Tuning an antibody against bacterial thioredoxin

The starting design is an antibody Fv, with a heavy chain (HC) and a light chain (LC), whose loops gather around a tryptophan on the surface of bacterial thioredoxin. All structures and binding changes here come from a computational model judging predicted interfaces, not from measurement.

Target sequence: MAIEVTNDSFQETLGANDLVLVDFWAPWCGPCKAMLPRLEELSTKVEGKAVVAKCNVDESPAPAQQYGVRSIPTLILFKKGQAVEQWVGVQEVATLEEKILSHSA

Starting design: VH: EVQLVQSGRGLVRPGGSLRLSCAASGFTFSKYLMSWVRQGPGMGLEWVSTISASQLFTYYVDSVKGRFTISRDNSKDTLFLHMTSLRAEDTAVYYCAKTEEKDGELLGMDSWGQGTLVTVSS VL: DIVMTQSPSTLSASVGDRVTITCRASQSVGDDLAWYQQKPGKAPKLLMYKASTLQTGVPSRFSGSGSGTEFTLTISSLQTDDFATYYCQKYDGIPFTFGPGTKVEIK

Co-folded model of the target and the binder:
């Protein structure tokens, strides 16, 4: 359910959707793997309200560079293409869902 | 053909400094995680440091933190290890290695340099 | 920190023998485990990744199994080219810790 965004698709995804949560991750990042099942759960819970996406910082480094991501996992919530929330480290689904819903009203 | 060609051996005194290089060819260097792995005389392999493809993230084994700096120049396809405050226990053959990644998964260190002997001795 | 161990540390074997080397992680690494072969004076060579997938060009007499905390490398019929030191390595995340090695010697 979480979609993959790349160097080429990042801006298109932000432009096509009012709310996008992006998880910046890499396969060498142990804590990033704890977020995977949580992103799937979140994606189901916010279906129709926000797009949940992941961006591999090795395969697609440009978005991480653009937004100054220096630690992973990092999650950024975008509303109408602008960053409105940011989290560093593993996050609980409820925390992310609450903020997504607060921006959808 | 993937190749990793390392700088020549170094001899330094304790407390000294040395910079190792590893020149890559035969693959798109900027897409791959790069590491240094060392092997002391008669010893096993020890992971030393890793730098992400984008250069944004660097990691070190605890024994070298604050003394060693990994870097890369993606425009020249070259990996570096800058070593300072060298100690006798840093004596080792240092290998650079490329880690393969496919479909968001790591596939091990599939290419290795020939090794650079670093000797730290009075 | 995840501690990697290997057993035995050294084994003696003859050509044609079946050889099994064990690698153990102190915590689960899933299947993110690699095996390397190293001969004296040479760089390590990747044999296998994802616990059981052979690297291109590695003979089929090499096989691997395991997941989580316990892994084996098996050589079904030892050849002269197989006398070397073998290392496992976890790569489930940084750090990319190696096992201490298993030396396979001619009997």
């Amino acid at each position: 359910m979480a979609i993959e965004v790349t160097n080429d698709s990042f801006q298109e995804t932000l432009g096509a959707n009012d709310l996008v949560l992006v998880d910046f991750w890499a396969p060498w990042c142990g804590p990033c793997k704890a977020m995977l099942p949580r992103l799937e759960e979140l994606s189901t819970k916010v279906e129709g309200k926000a797009v949940v996406a992941k961006c591999n910082v090795d395969e697609s480094p440009a978005p991480a560079q653009q937004y100054g991501v220096r630690s992973i996992p990092t999650l950024i919530l975008f509303k109408k293409g602008q960053a409105v929330e940011q989290w560093v480290g593993v996050q609980e689904v409820a925390t992310l869902e609450e903020k997504i819903l607060s921006h959808s009203a | 053909e993937v190749q990793l060609v390392q700088s020549g051996r170094g001899l330094v005194r304790p407390g000294g400094s040395l910079r190792l290089s590893c020149a890559a060819s035969g693959f798109t260097f900027s897409k791959y995680l790069m590491s240094w792995v060392r092997q002391g005389p008669g010893m096993g392999l020890e992971w030393v440091s890793t730098i992400s493809a984008s250069q944004l993230f660097t990691y070190y084994v605890d024994s070298v933190k604050g003394r060693f700096t990994i870097s890369r120049d993606n425009s020249k396809d070259t990996l570096f290890l800058h070593m300072t405050s060298l100690r006798a226990e840093d004596t080792a053959v240092y290998y650079c290695a490329k880690t393969e990644e496919k479909d968001g998964e790591l596939l091990g260190m599939d290419s290795w340099g020939q090794g650079t002997l670093v000797t730290v001795s009075s | 920190d995840i501690v990697m161990t290997q057993s035995p540390s050294t084994l003696s074997a003859s050509v044609g023998d079946r050889v099994t080397i064990t690698c153990r992680a102190s915590q689960s690494v899933g299947d993110d485990l690699a095996w390397y072969q190293q001969k004296p004076g040479k760089a390590p060579k990747l044999l296998m990744y994802k616990a059981s997938t052979l690297q291109t060009g590695v003979p089929s007499r090499f096989s691997g199994s395991g997941s989580g905390t316990e892994f084996t490398l098996t050589i079904s019929s030892l050849q002269t080219d197989d006398f070397a030191t073998y290392y496992c390595q976890k790569y489930d995340g940084i750090p990319f810790t190696f096992g201490p090695g298993t030396k396979v010697e001619i009997k």

Numbering runs sequentially along each chain. Target W28 is surrounded by HC L33, S52, F57, Y59 and L106, plus LC I94 and F96. The second HC binding loop also reaches target D58, P61, Q65 and the stretch from R70 to I72, while LC D32 and D92 make polar contacts with target K33. Each candidate is built on, and compared with, the best design so far, called the parent sequence.

Problem: HC F57 lays its ring against target W28, V57, R70, S71 and I72. What happens with F to N at position 57?

Solution: Predicted binding is about unchanged, and the parent sequence stays. HC N57 keeps the W28 contact and gives up the other packing, but forms a hydrogen bond to the backbone of target R70. That bond may offset the lost nonpolar surface.

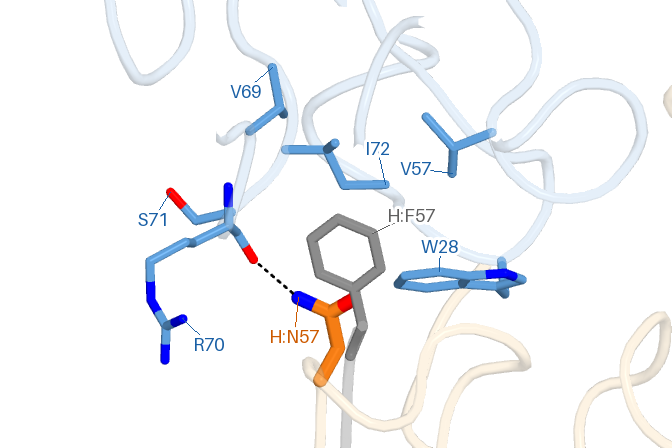
F to N at HC position 57 beside target W28, V57 and V69 to I72, with the old side chain gray, the new one orange and the target blue. Each close-up shows one of several predicted models, with close polar atoms joined by dashes; the text counts only contacts that most of the models share.

Problem: HC E101 touches target P27 and lies near the similarly charged D58 and E59, while LC D92 has a backbone hydrogen bond with target K33. What about E to H at HC position 101 with D to E at LC position 92?

Solution: The candidate is about as likely to bind, by the model, and is set aside. LC E92 keeps the bond, and HC H101 has no stable contact. Relief from charge repulsion may cancel against the loss of packing.

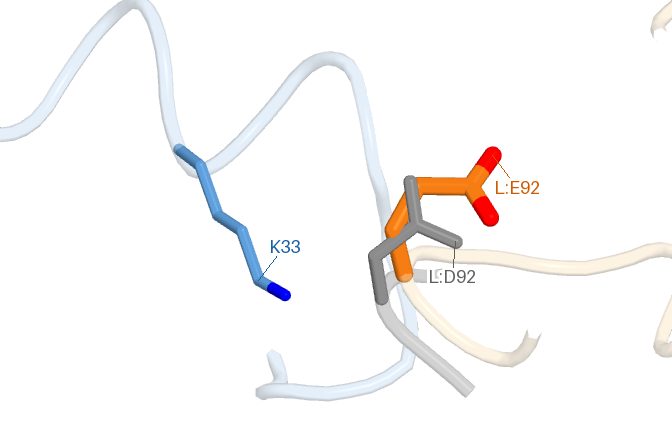
D to E at LC position 92, with target K33.

Problem: LC G93 only grazes target W28 and G30. What does G to I at position 93 do?

Solution: It is predicted to impair binding and is dropped. LC I93 rests against target W28, G30 and K33, and the HC gains contacts with target A64 and D58. These additions do not explain the decline, but a side chain branched next to the backbone may strain a loop that held glycine.

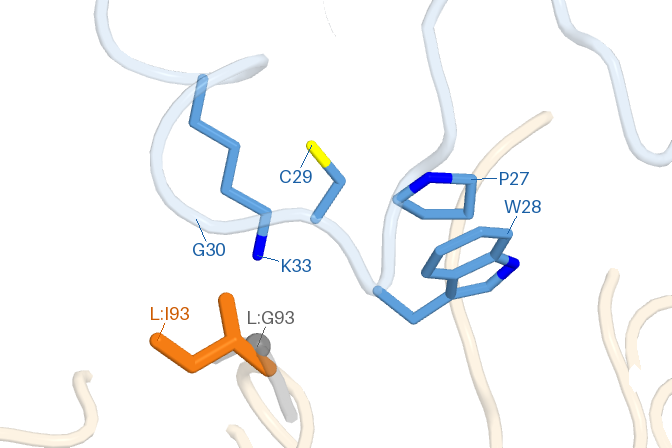
G to I at LC position 93, with target P27 to G30 and K33.

Problem: How does G to T at LC position 93 fare, replacing the same light touch on target W28 and G30?

Solution: The modelled interface deteriorates, so glycine stays. LC T93 makes fuller contact with both residues, yet threonine branches just as isoleucine does and may impose a similar strain.

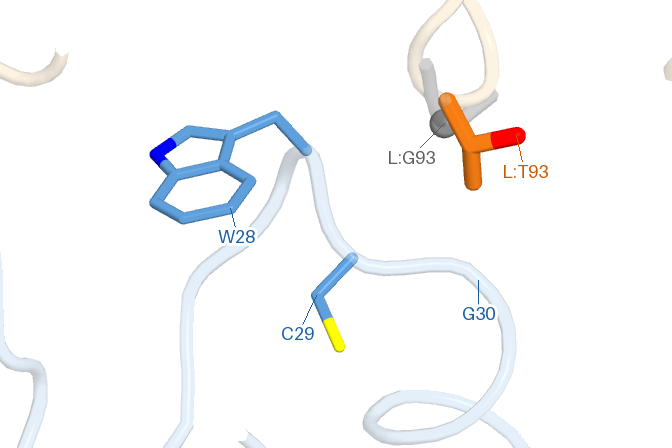
G to T at LC position 93, with target W28, C29 and G30.

Problem: HC D103, in the third binding loop, has no lasting contact with the target. Does D to E at position 103 matter?

Solution: Predicted binding holds level, and the mutation is not kept. The longer acid finds no steady partner either.

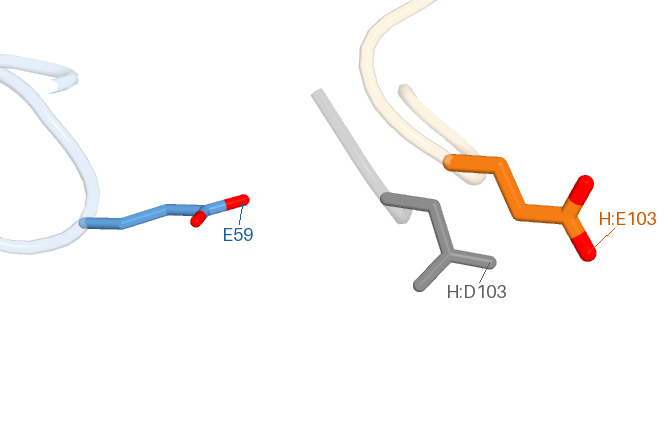
D to E at HC position 103, with target E59.

Problem: What if that same unengaged residue loses its charge, through D to N at HC position 103?

Solution: This is expected neither to help nor to hurt, and the parent sequence stands. HC N103 also stays clear of the target, suggesting that charge here matters little.

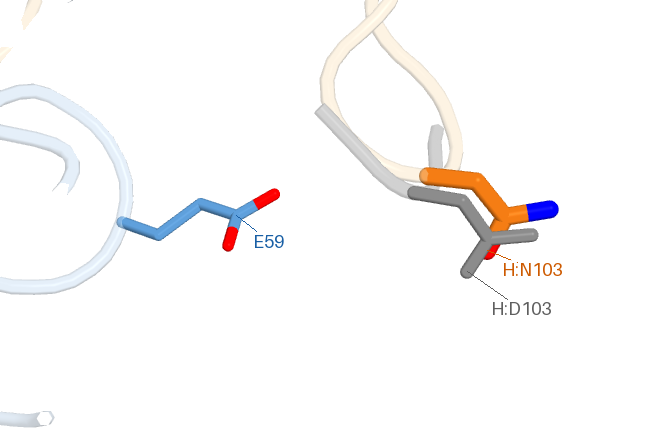
D to N at HC position 103, with target E59.

Problem: LC G93 still only brushes target W28 and G30. What comes of G to D at position 93?

Solution: The modelled interface improves, and this candidate becomes the parent sequence. LC D93 sits against target G30 and hydrogen bonds to its backbone. G30 begins a helix, where exposed backbone NH groups often welcome a negative side chain. Aspartate also lacks the early branching of isoleucine and threonine. These advantages apparently outweigh the losses at target W28, namely packing by LC I94 and F96 and the backbone bond from I94.

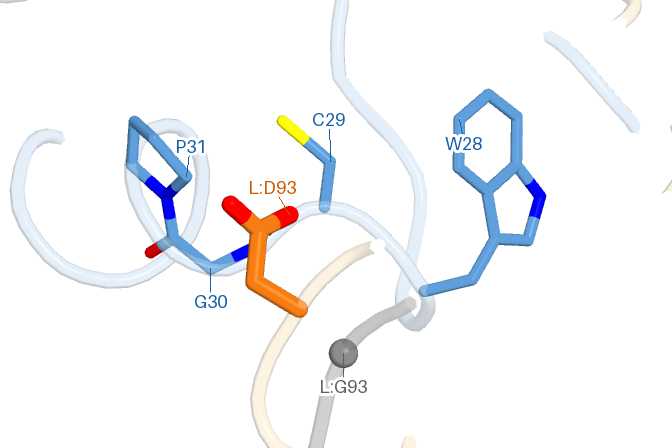
G to D at LC position 93, with target W28 to P31.

Problem: HC S52 lies against target W28. What is the effect of adding a methyl group, with S to T at position 52?

Solution: Predicted binding is reduced, so the candidate is discarded. HC T52 still meets W28 and LC F96 returns to it, but HC A53 loses target D58 and HC F57 loses target V57. The extra bulk may nudge these loop neighbours out of place.

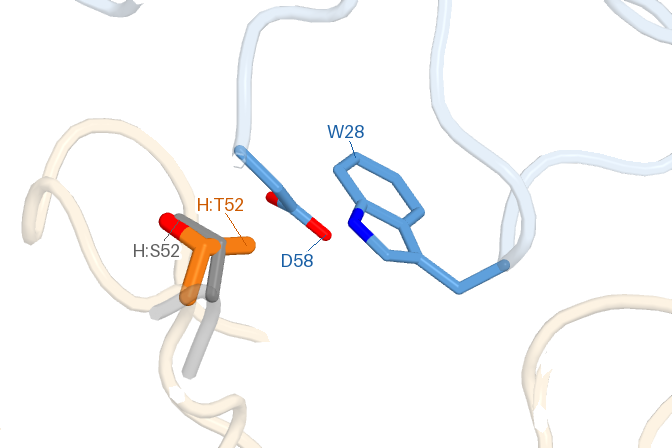
S to T at HC position 52, with target W28 and D58.

Problem: HC S52 touches target W28, HC F57 covers the patch from there to I72, and LC D32 forms a salt bridge with target K33. What follows from S to A at HC position 52, F to I at HC position 57 and D to W at LC position 32?

Solution: The candidate is far less likely to bind, by the model, and is rejected. HC A52 retains W28, HC I57 trades target S71 for V69, and LC W32 scarcely reaches K33. Losing the flat HC ring or putting a bulky residue in place of the salt bridge could be responsible, but the effects cannot be separated.

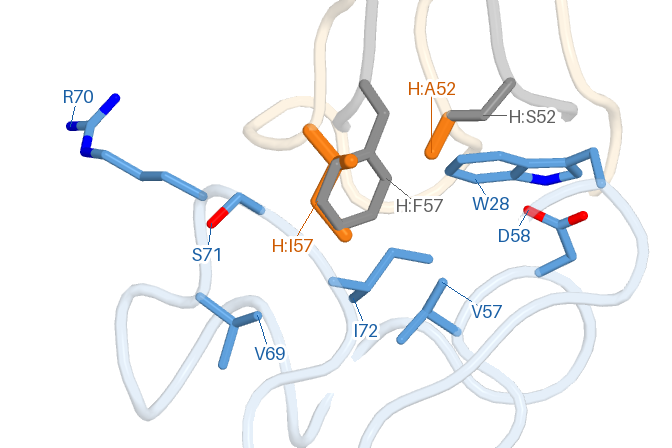
F to I at HC position 57 and S to A at HC position 52, with target W28, V57, D58 and V69 to I72.

Problem: LC D32 pairs with target K33, and LC D93 bonds to the backbone of target G30. How do D to E at position 32 and D to I at position 93 work together?

Solution: They are predicted to impair binding severely, and neither is kept. LC E32 preserves the salt bridge. LC I93 touches G30 and K33 but cannot make aspartate's hydrogen bond. Given the earlier isoleucine result, position 93 is the likelier cause, and backbone bonds gained elsewhere do not make up for it.

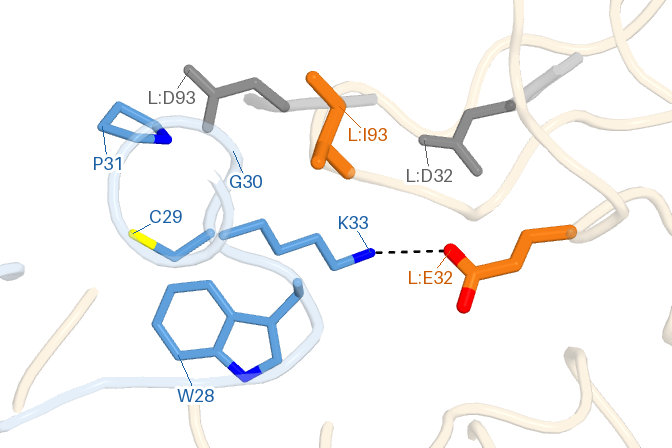
D to I at LC position 93 and D to E at LC position 32, with target W28 to P31 and K33.

Problem: HC S52 contacts target W28, HC A53 contacts target D58, and HC L107 has no stable target contact. What about S to T at position 52, A to G at position 53 and L to S at position 107?

Solution: Predicted binding is improved, and all three mutations enter the parent sequence. HC T52 stays on W28, while G53 and S107 make no steady contact. The gains appear elsewhere: HC E101 meets target D58, HC G104 forms a backbone hydrogen bond with target E59, and LC I94 recovers its backbone bond to W28. Since threonine alone is expected to hurt, its companions probably let the loops settle differently, perhaps because glycine makes room next door.

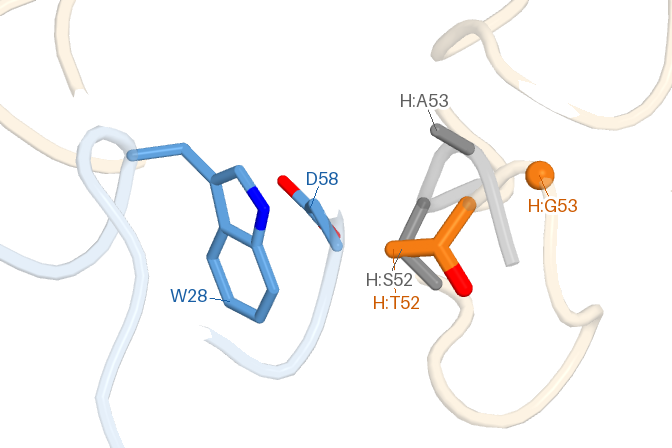
S to T at HC position 52 and A to G at HC position 53, with target W28 and D58.

Problem: HC F57 spans target W28, V57, R70, S71 and I72. What does F to L at position 57 bring?

Solution: The modelled interface deteriorates sharply, so phenylalanine remains. HC L57 loses V57 and S71, HC L106 leaves target P27, and the LC I94 backbone bond disappears. Leucine seems to offer neither the ring's broad coverage nor the compensating hydrogen bond seen with asparagine.

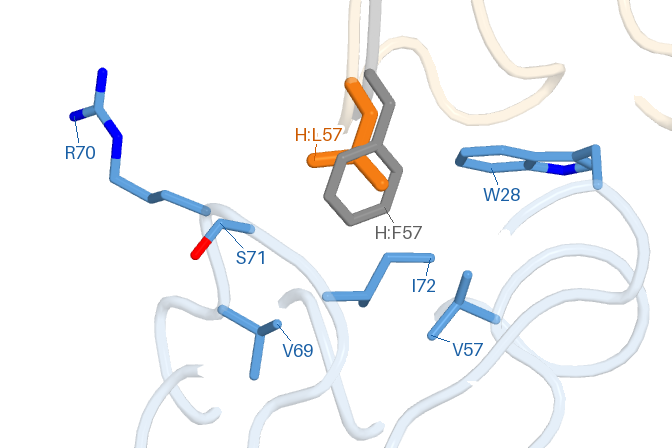
F to L at HC position 57, with target W28, V57 and V69 to I72.

Problem: HC E101 rests on target P27 and D58 despite the nearby negative charge, and LC F96 touches target W28 in the current parent sequence. What happens with E to D at HC position 101 and F to M at LC position 96?

Solution: The pair is expected to hurt and is not carried forward. Neither new residue holds a target contact. The HC G104 bond shifts from target E59 to W28, and the salt bridge to target K33 breaks. The shorter acid may lack reach, and methionine may fit W28 less well than a ring, though neither is tested alone.

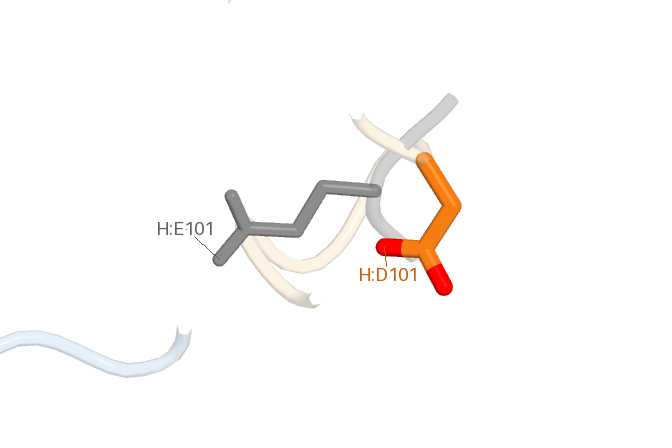
E to D at HC position 101, with the old binder laid onto the new pose and no target residue near enough to draw.

Problem: HC Y59 leans on target W28, and LC D32 makes its salt bridge with target K33. What is the result of Y to M at HC position 59 with D to Q at LC position 32?

Solution: This candidate is more likely to bind, by the model, and becomes the parent sequence. HC M59 keeps the W28 contact, LC Q32 only skims K33, and LC I94 loses its backbone bond. The contacts do not explain the gain. Flexible methionine may fit the tryptophan more comfortably, but either mutation could be responsible.

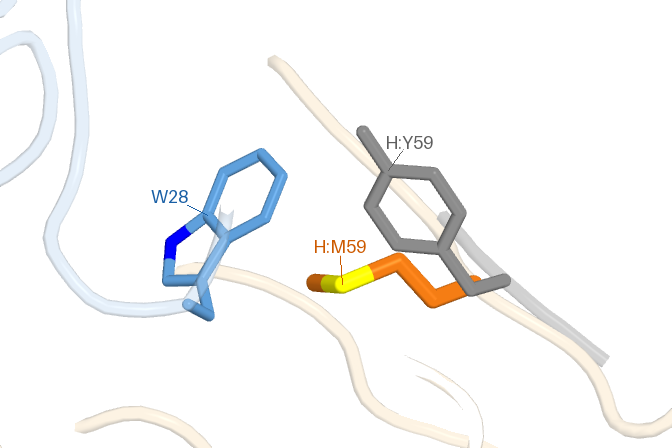
Y to M at HC position 59, with target W28.

Problem: HC L56 sits against target P61 and Q65, while HC K102 and LC I94 lightly touch target E59 and W28, respectively. What about L to F at HC position 56, K to R at HC position 102 and I to A at LC position 94?

Solution: Predicted binding is reduced, and the parent sequence is retained. HC F56 keeps Q65 but loses P61, HC R102 has no steady contact, and LC A94 still grazes W28. HC F57 also loses target S71, so the new ring may disturb its neighbour, although the other mutations could contribute.

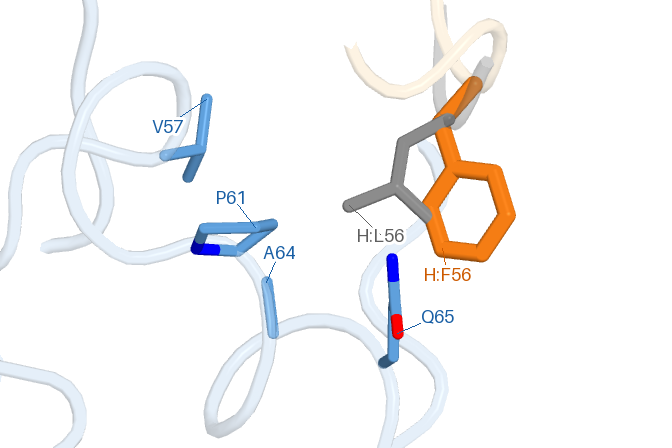
L to F at HC position 56, with target V57, P61, A64 and Q65.

The best design overall carries HC T52, G53, M59 and S107 with LC Q32 and D93. By the model, it is far more likely to bind than the starting design, and its interface is predicted with confidence.

Final design: VH: EVQLVQSGRGLVRPGGSLRLSCAASGFTFSKYLMSWVRQGPGMGLEWVSTITGSQLFTMYVDSVKGRFTISRDNSKDTLFLHMTSLRAEDTAVYYCAKTEEKDGELSGMDSWGQGTLVTVSS VL: DIVMTQSPSTLSASVGDRVTITCRASQSVGDQLAWYQQKPGKAPKLLMYKASTLQTGVPSRFSGSGSGTEFTLTISSLQTDDFATYYCQKYDDIPFTFGPGTKVEIK

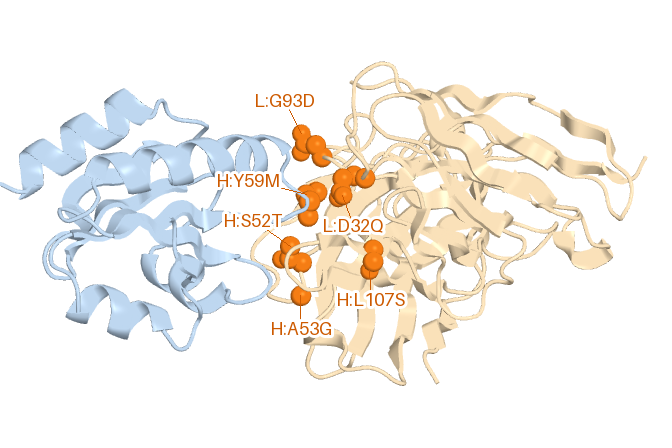
The final complex, with the target pale blue, the binder pale orange and side chains that differ from the start as orange spheres.

The predictions favor a binder that encloses target W28 in mostly nonpolar side chains, here HC L33, T52, F57, M59 and L106 with LC F96. HC position 57 suits a broad aromatic ring that also reaches target V57 and R70 to I72, though a hydrogen-bonding asparagine is tolerated in the starting design. Beside it, HC L56 covers target P61 and Q65.

Around that core they favor well-placed polar groups, most clearly aspartate at LC position 93, bonded to the backbone of target G30. HC E101 hydrogen bonds to target N56 in the final design, and HC G104 and LC D92 add backbone bonds with target E59 and K33. The salt bridge to K33 appears dispensable, and HC position 103 accepts D, E or N.

The predictions argue against isoleucine or threonine at LC position 93, leucine at HC position 57, and threonine at HC position 52 without its accompanying mutations. On this surface, they reward a side chain that fits its site more than one that simply touches more of the target.